How does an antibody grip a stretch of loop that mixes acids, bases and greasy side chains? It has to replace the water around polar groups with partners of its own, cover the nonpolar ones, and avoid crowding like charges together. That is the problem posed by this site on a 4-fold beta flower domain-containing protein from Staphylococcus.

The target sequence: MNFYDRNGNATAYTEDNTHVYLFNGKAVVYFQCNKVYGFNGSHLGWFENGCIRDLKGKCVMFSSKASGGPIKPIKNKAPGKNIKEDMPIKKNRKQVKIKNIYHIAWSRLSGIDFLLQGV

The starting binder, an antibody Fv: VH: EVQLLESGGGLVQPGGSLRLSCAASGFTDNTPSASWVRQAPGKGLEWVSSITGREGTTYYADSVKGRFTISRDNSKNTLYLQMNSLRAEDTAVYYCARRLYRDGSSYVTMEVWGQGTTVTVSS VL: QAVLTQPASLSASPGASASLTCTLRSGILNEFNNIYWYQQKPGSPPQYLLRYDPFLGKQQGSGVPSRFSGSKDASANAGILLISGLQSEDEADYYCMISYNNSNVFGGGTKLTVL

The predicted pose of the binder on its target:
Amino acid sequence: MNFYDRNGNATAYTEDNTHVYLFNGKAVVYFQCNKVYGFNGSHLGWFENGCIRDLKGKCVMFSSKASGGPIKPIKNKAPGKNIKEDMPIKKNRKQVKIKNIYHIAWSRLSGIDFLLQGV
Amino acid sequence: EVQLLESGGGLVQPGGSLRLSCAASGFTDNTPSASWVRQAPGKGLEWVSSITGREGTTYYADSVKGRFTISRDNSKNTLYLQMNSLRAEDTAVYYCARRLYRDGSSYVTMEVWGQGTTVTVSS
Amino acid sequence: QAVLTQPASLSASPGASASLTCTLRSGILNEFNNIYWYQQKPGSPPQYLLRYDPFLGKQQGSGVPSRFSGSKDASANAGILLISGLQSEDEADYYCMISYNNSNVFGGGTKLTVL
């Protein structure tokens, strides 16, 4: 499952619906239920209805199963996957932030900038 | 102090088999990603195979697919390369390499290297 | 067509700088590729020097002097290893490596001579 940014570019992917990788093979976030965590333990947002949303409920990236939120661009061809790097140790999860309602706007964060908050 | 020590190299006839071992000591992590890299006499480095730390996913160079198998025994801190259907072009020094496991977000593949073990495939 | 191309040899004087290039084949998207650099002296195994991560920047190997640095030249589709203040012990073979198409791929290596 690929995650596409507001410009339709494939930014990251998951193969087990839990761990998310950049195409360079770096593990960047993981899902616990519908919560998105960095490996540093930070709660970054939510994964629901095929969309990764920031803490304000704004869409950062979308999958092919996305529903609701902003109008999605045409998906560009994804890059080739590199060999996965070893997954970092998951640090203790920090306090879950208050969940905001689903928003129809795109996040101010690029997909890459969102994902790197957890590094 | 961390160390990698390869063993199991030797002289073998074409079509034969060898199993290489790489014993790790001094590491604090028992499930790191690891790789085999070979170097033919007077030639450059050629990646052979890798195994990932968490999932144990295996990857192979096209030149060895179907003939070589990477594996590990985490209880012994040992990486293996089973080499079957050996050919003259498999003659090389075989190195094992792995990352140094540390706290933090940034980990490097093939950071620590062993001294190598020599495989010679000749009739 | 090789995935990575390195010049076979390069010479430079002590105290000068050497710029070692690693050119990716046309059509490889290098904005996502980590570029790894390794040094190998005769009779010894390779040693990790550094990597260039396009998102996180350079990560230096343990004990590798800061005069070794990595960068990328997007116009040339190339990774660059810069060695400043060359010393006689820098004379070695240098390999670049990328992960590409579920494989790790080494360049052919550059023999650096310090005259």

Every structure and binding outcome here is a computer prediction, with nothing measured in the lab. HC and LC mark the binder's heavy and light chains, and residues without either label belong to the target. Numbering is sequential along each chain and follows no antibody scheme. Each mutant is built on the best design so far and compared with it.

Q: HC G104 grazes P88, and LC S103 grazes I83. Is HC G104F + LC S103W predicted to be affinity-enhancing, affinity-reducing or neutral?

A: Affinity-reducing, by prediction, so both edits are dropped. The mutant has no reliable pose from which to read contacts. Two large rings may not fit where such small residues sat, though neither can be blamed alone.

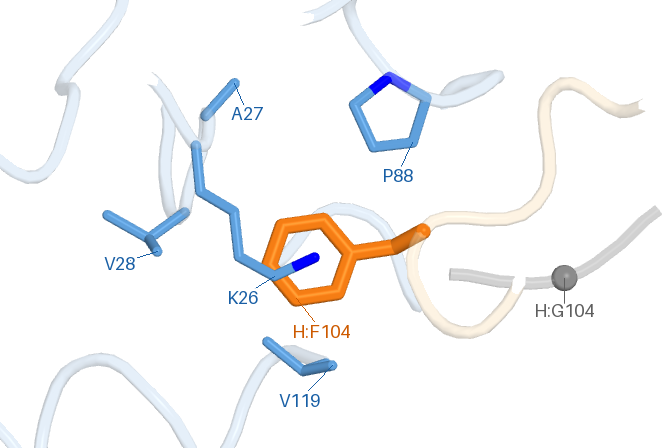
HC G104F, laid onto the earlier design's pose, with the old residue in gray, the new in orange, and target K26, A27, V28, P88 and V119 in blue. Here and below, any dashes link polar atoms that lie close in one sampled model; the text goes by what most predictions agree on, which may be fewer bonds.

Q: HC R54, in CDR-H2, rests against M87. Does HC R54N make the binder less effective?

A: No, it is predicted to be more effective, and the edit is kept. The asparagine only brushes D86 and M87. Across the interface, LC N34 trades its hydrogen bond to E85 for contact with N24, and LC R51 no longer sits close to the like-charged K26. Easing that repulsion may contribute.

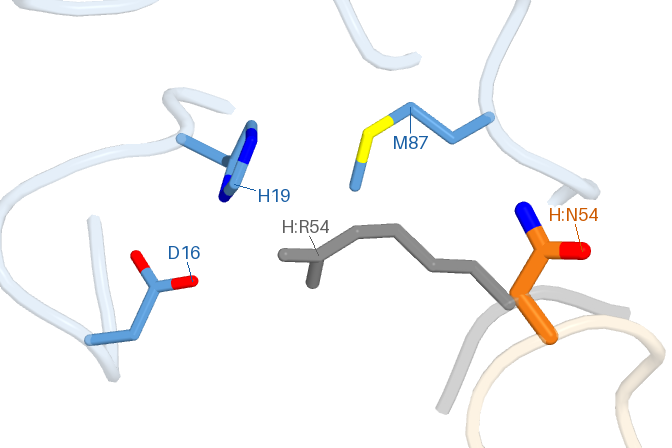
HC R54N with target D16, H19 and M87.

Q: HC R99, in CDR-H3, lies against D86 and forms a salt bridge with it. Should I expect HC R99D to boost binding?

A: No, expect a steep decline. The aspartate finds no lasting target contact, and LC R51 is again close to K26. The likely trouble is the charge reversal, which puts a negative side chain in the neighborhood of the negative D86.

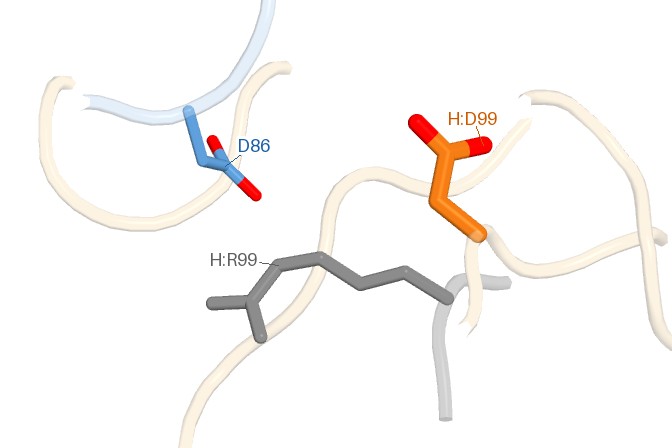
HC R99D with target D86.

Q: HC S50, in CDR-H2, only just reaches I83. How would you classify the effect of HC S50R on predicted affinity?

A: It comes out as affinity-reducing. The arginine presses against I83 and hydrogen-bonds to the K84 backbone, but the pose shifts. HC S33 loses its backbone hydrogen bond to D86, and LC N34 leaves N24. Making room for the long side chain seems to cost more than its contacts repay.

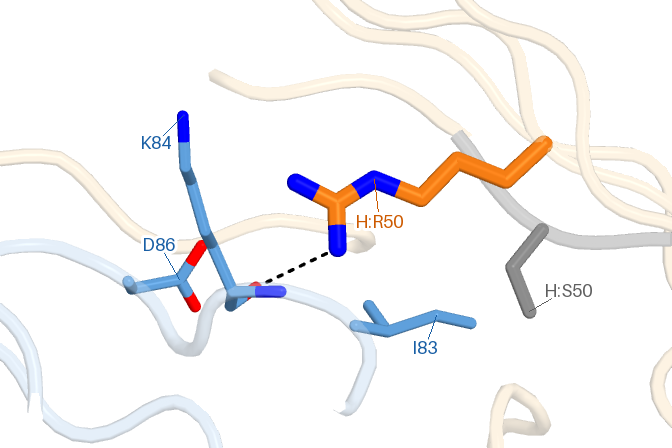
HC S50R with target I83, K84 and D86.

Q: HC Y107, in CDR-H3, leans on D86 and P88. Does HC Y107H render the binder less effective?

A: Yes, predicted binding is weaker. Histidine merely skims E85 and D86, although LC N34 regains its hydrogen bond to E85. The smaller, more polar ring is probably a poorer cover for the nonpolar face of P88.

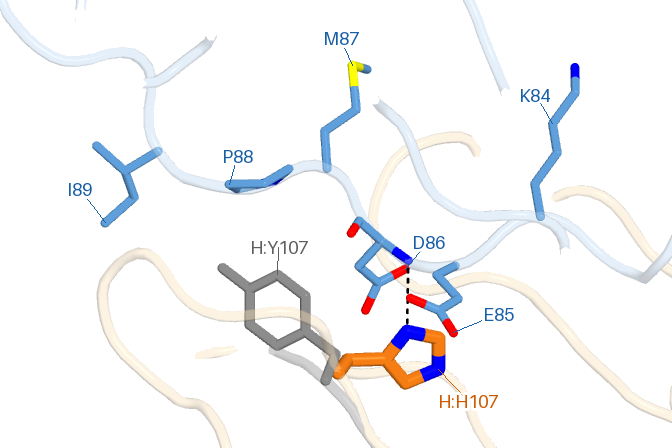
HC Y107H with the target stretch from K84 to I89.

Q: LC N30, in CDR-L1, makes glancing contact with P79. Should I expect a boost from LC N30I?

A: No, expect a large drop. The isoleucine has no steady partner on the target, and nearby LC F32 loses its packing against P79. The asparagine may help shape this loop in a way that a branched, nonpolar residue cannot.

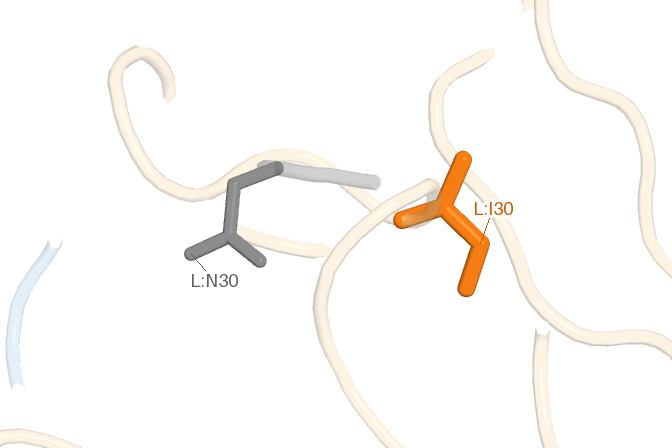
LC N30I, with the old binder laid onto the new pose and no target residue close enough to draw.

Q: LC F32, in CDR-L1, nestles against T11, L22, F23, P79 and I112, while LC N102, in CDR-L3, shares a backbone-to-backbone hydrogen bond with K81. Does LC F32I + LC N102E class as enhancing, reducing or neutral?

A: It is predicted to enhance affinity, and both edits are carried forward. LC I32 sits against N24 and makes a backbone hydrogen bond to it, and LC E102 keeps the bond with K81. LC N34 switches from N24 to a hydrogen bond with E85, HC Y101 meets D86, and LC R51 moves near K26.

HC R99 loses its hold on D86, so that salt bridge appears dispensable. The glutamate may suit this lysine-rich loop, or the smaller isoleucine may let the chains settle differently, but the two effects cannot be separated.

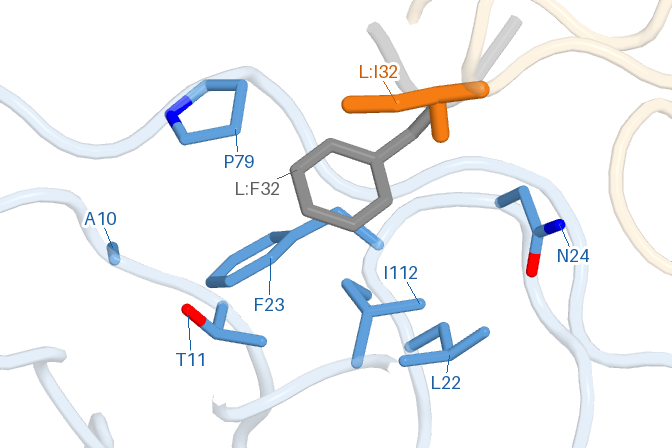
LC F32I with target residues including T11, L22, F23, N24, P79 and I112.

Q: HC Y59, in CDR-H2, covers I83, and LC D53, in CDR-L2, forms a salt bridge with K26. Does HC Y59D + LC D53S leave the binder less effective?

A: Yes, far less effective in the prediction. No trustworthy pose emerges, so the new contacts are unknown. Offering a charge to the greasy I83 and taking away the partner of K26 are both plausible costs.

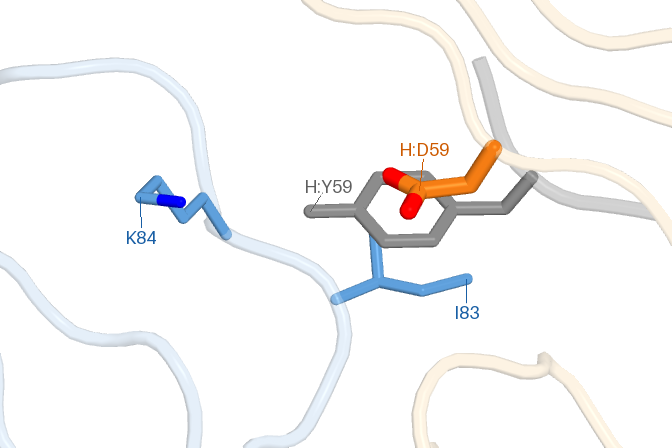
HC Y59D with target I83 and K84.

Q: LC F55, in CDR-L2, sits on a hydrophobic patch made of L22, I112 and L116. Should I expect LC F55Y to strengthen binding?

A: Yes, a boost is predicted, and this becomes the best design so far. Tyrosine keeps L22 and I112 but not L116, while LC L29 gains contact with P79. The ring preserves most of the packing, and its hydroxyl may suit a partly exposed edge, though no new hydrogen bond to the target appears.

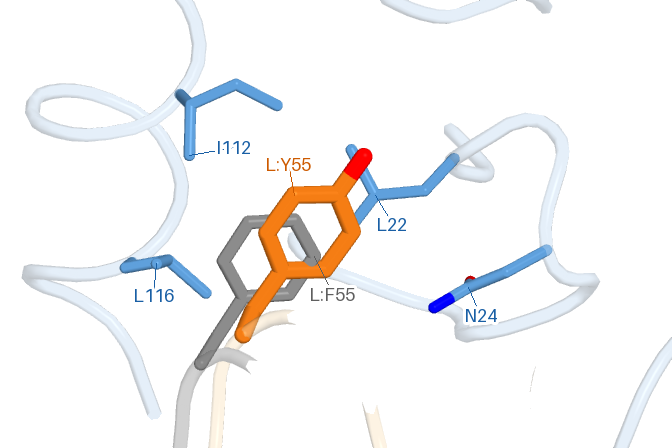
LC F55Y with target L22, N24, I112 and L116.

Q: HC P32, in CDR-H1, lightly touches D86. Is HC P32L affinity-enhancing, affinity-reducing or neutral?

A: Affinity-reducing, as modelled. Leucine makes fuller contact with D86, but a hydrocarbon offers a carboxylate no hydrogen bonds. Losing proline may also loosen the loop beside HC S33, which does bond to that acid.

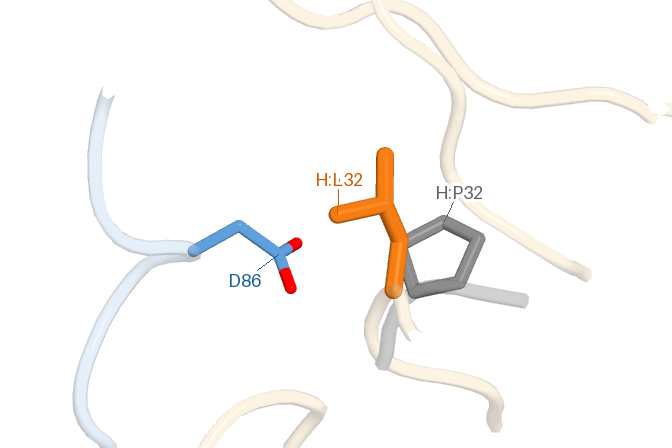
HC P32L with target D86.

Q: HC N30, also in CDR-H1, has no lasting contact with the target. Does HC N30T make binding less effective?

A: Yes, computed binding weakens. Threonine makes no steady contact either, and LC L29 slips off P79. The contacts do not explain how an edit here leads to the decline.

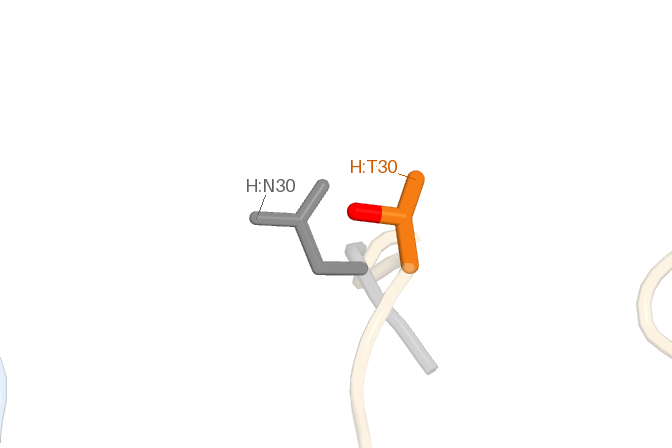
HC N30T, with no target residue near enough to show.

Q: HC S33, in CDR-H1, hydrogen-bonds to D86 through both its backbone and its side chain. Should I expect HC S33L to improve binding?

A: No, expect about the same, and the serine stays. Leucine keeps the backbone bond and reaches I83, while LC N33 gains a hydrogen bond to N82 and LC L29 loses P79. The new nonpolar contact may roughly pay for the missing hydroxyl.

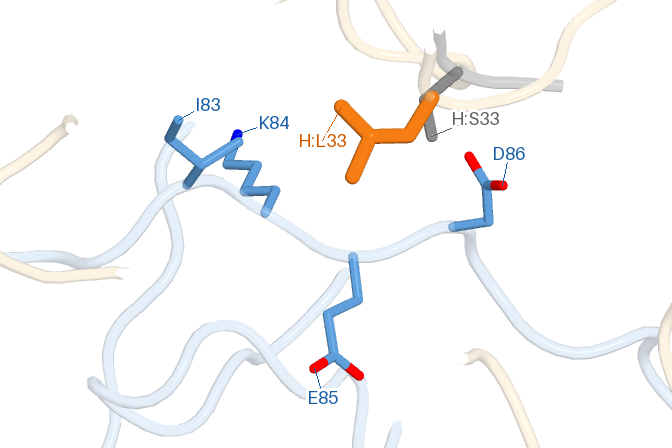
HC S33L with target I83, K84, E85 and D86.

Q: HC R99 now has no steady target contact, and LC E102 pairs its backbone with that of K81. How would you classify HC R99T + LC E102R?

A: As affinity-reducing in the prediction. HC T99 hydrogen-bonds to D86, HC Y101 meets I89, and LC N33 and LC N101 bond to N82, though LC L29 leaves P79. LC R102 keeps its backbone bond but brings a positive charge close to K81. That repulsion could outweigh the added contacts, although neither edit is tested alone.

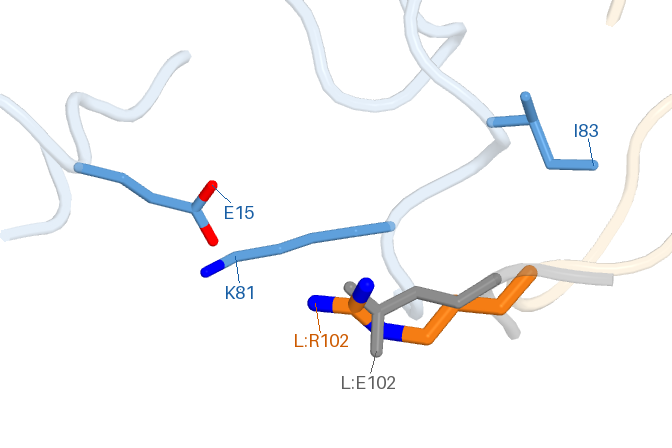
LC E102R with target E15, K81 and I83.

Q: HC E111, in CDR-H3, has no regular partner on the target. Does HC E111A render the binder less effective?

A: Yes, it is predicted to be much less effective. Alanine has no partner either. HC E55 ends up near the like-charged E15 and LC L29 loses P79, while HC Y101 gains I89 and LC N33 bonds to N82. These mixed changes hardly explain so large a fall, and perhaps the glutamate supports the shape of CDR-H3.

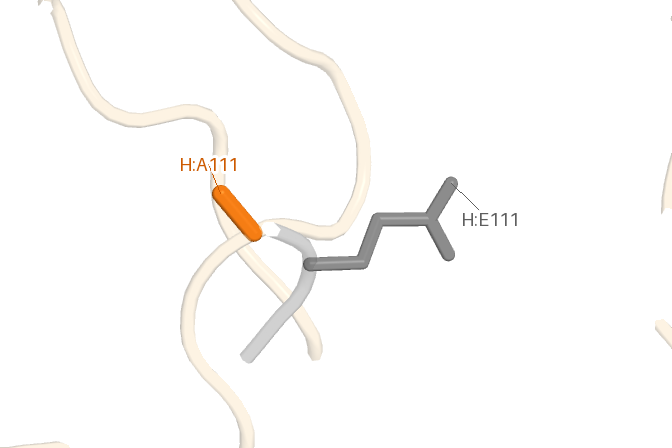
HC E111A, with no target residue within drawing range.

Q: HC A34, in CDR-H1, makes no sustained contact with the target. Should I expect HC A34S to boost binding?

A: No, expect a decline. Serine also stays off the target, and the unchanged contacts offer no explanation. One guess is that a hydroxyl disturbs packing inside the antibody.

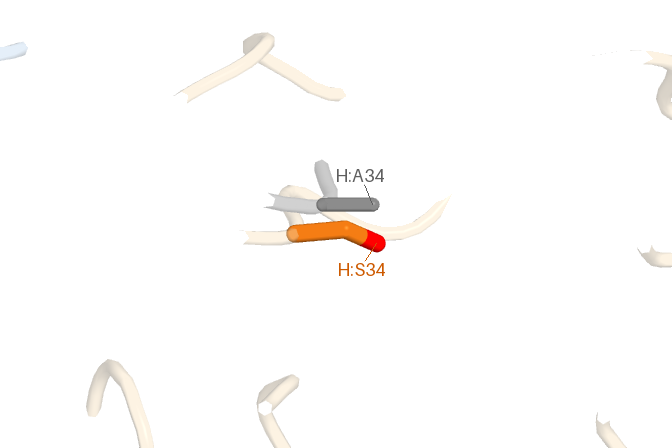
HC A34S, with no target residue close enough to appear.

Q: HC S106, in CDR-H3, likewise lacks a steady target contact. Would you call HC S106V enhancing, reducing or neutral?

A: It reduces predicted affinity. Valine gains no lasting contact of its own, LC N33 bonds to N82, and LC L29 comes off P79. Those same shifts accompany the neutral HC S33L, so the cause may instead be a local preference for a small, polar residue.

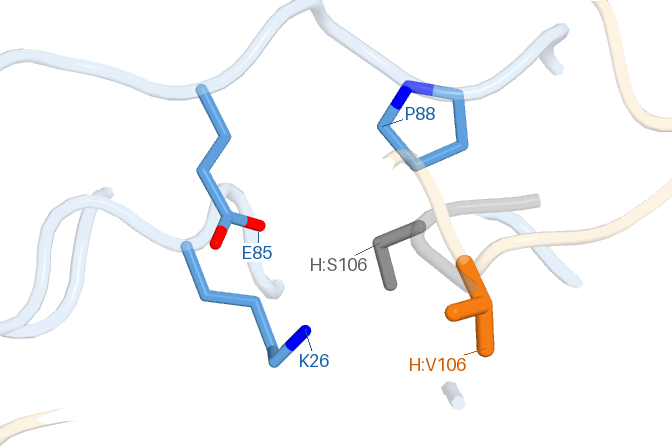
HC S106V with target K26, E85 and P88.

Q: In the best design so far, LC I32 only brushes F23, N24 and P79, and LC N104, in CDR-L3, grazes I83. Does LC I32Y + LC N104Y make the binder less effective?

A: Yes, modelled binding is weaker, even though LC Y32 settles against P79 and LC Y104 against I83. Together with the earlier gain when LC F32 was replaced, this suggests that a ring may be unhelpful there. Both comparisons include a second edit, however, so the case remains open.

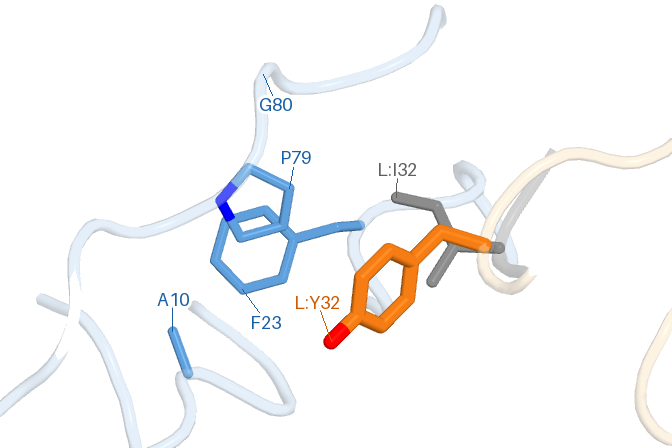
LC I32Y with target A10, F23, P79 and G80.

The best design overall carries HC R54N + LC F32I + LC F55Y + LC N102E. It is predicted to bind far better than the start, with moderate confidence in the modelled interface.

Its sequence: VH: EVQLLESGGGLVQPGGSLRLSCAASGFTDNTPSASWVRQAPGKGLEWVSSITGNEGTTYYADSVKGRFTISRDNSKNTLYLQMNSLRAEDTAVYYCARRLYRDGSSYVTMEVWGQGTTVTVSS VL: QAVLTQPASLSASPGASASLTCTLRSGILNEINNIYWYQQKPGSPPQYLLRYDPYLGKQQGSGVPSRFSGSKDASANAGILLISGLQSEDEADYYCMISYNESNVFGGGTKLTVL

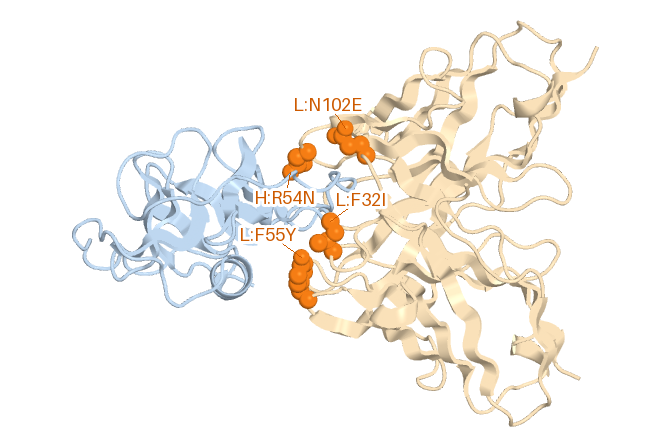
The whole final complex, with the target in pale blue, the binder in pale orange, and the side chains that differ from the start as orange spheres.

The predictions favor a binder that follows the target loop from K81 to D86 with well-placed polar groups. LC E102 pairs with the K81 backbone, and the small LC S99 hydrogen-bonds to N82 and the I83 backbone. K84 meets an acid at HC E55, while E85 meets a base at LC R51 and an amide at LC N34. D86 is held by HC S33, where a leucine that keeps the backbone bond does about as well.

The nonpolar spots take nonpolar cover: aromatic HC W47 and HC Y59 on I83, LC L29 on P79, and LC Y55 on L22 and I112, where tyrosine fares better than phenylalanine. Tyrosine is also preferred to histidine at HC 107, and asparagine to arginine at HC 54. Isoleucine at LC 32 and glutamate at LC 102 are supported only as a pair.

The predictions argue against an acid at HC 99, bulk at HC 50, leucine at HC 32 and, less certainly, a positive charge beside K81. They also favor leaving LC N30, HC N30, HC A34, HC S106 and HC E111 alone. These residues touch the target little or not at all, yet the edit tried at each one weakens predicted binding.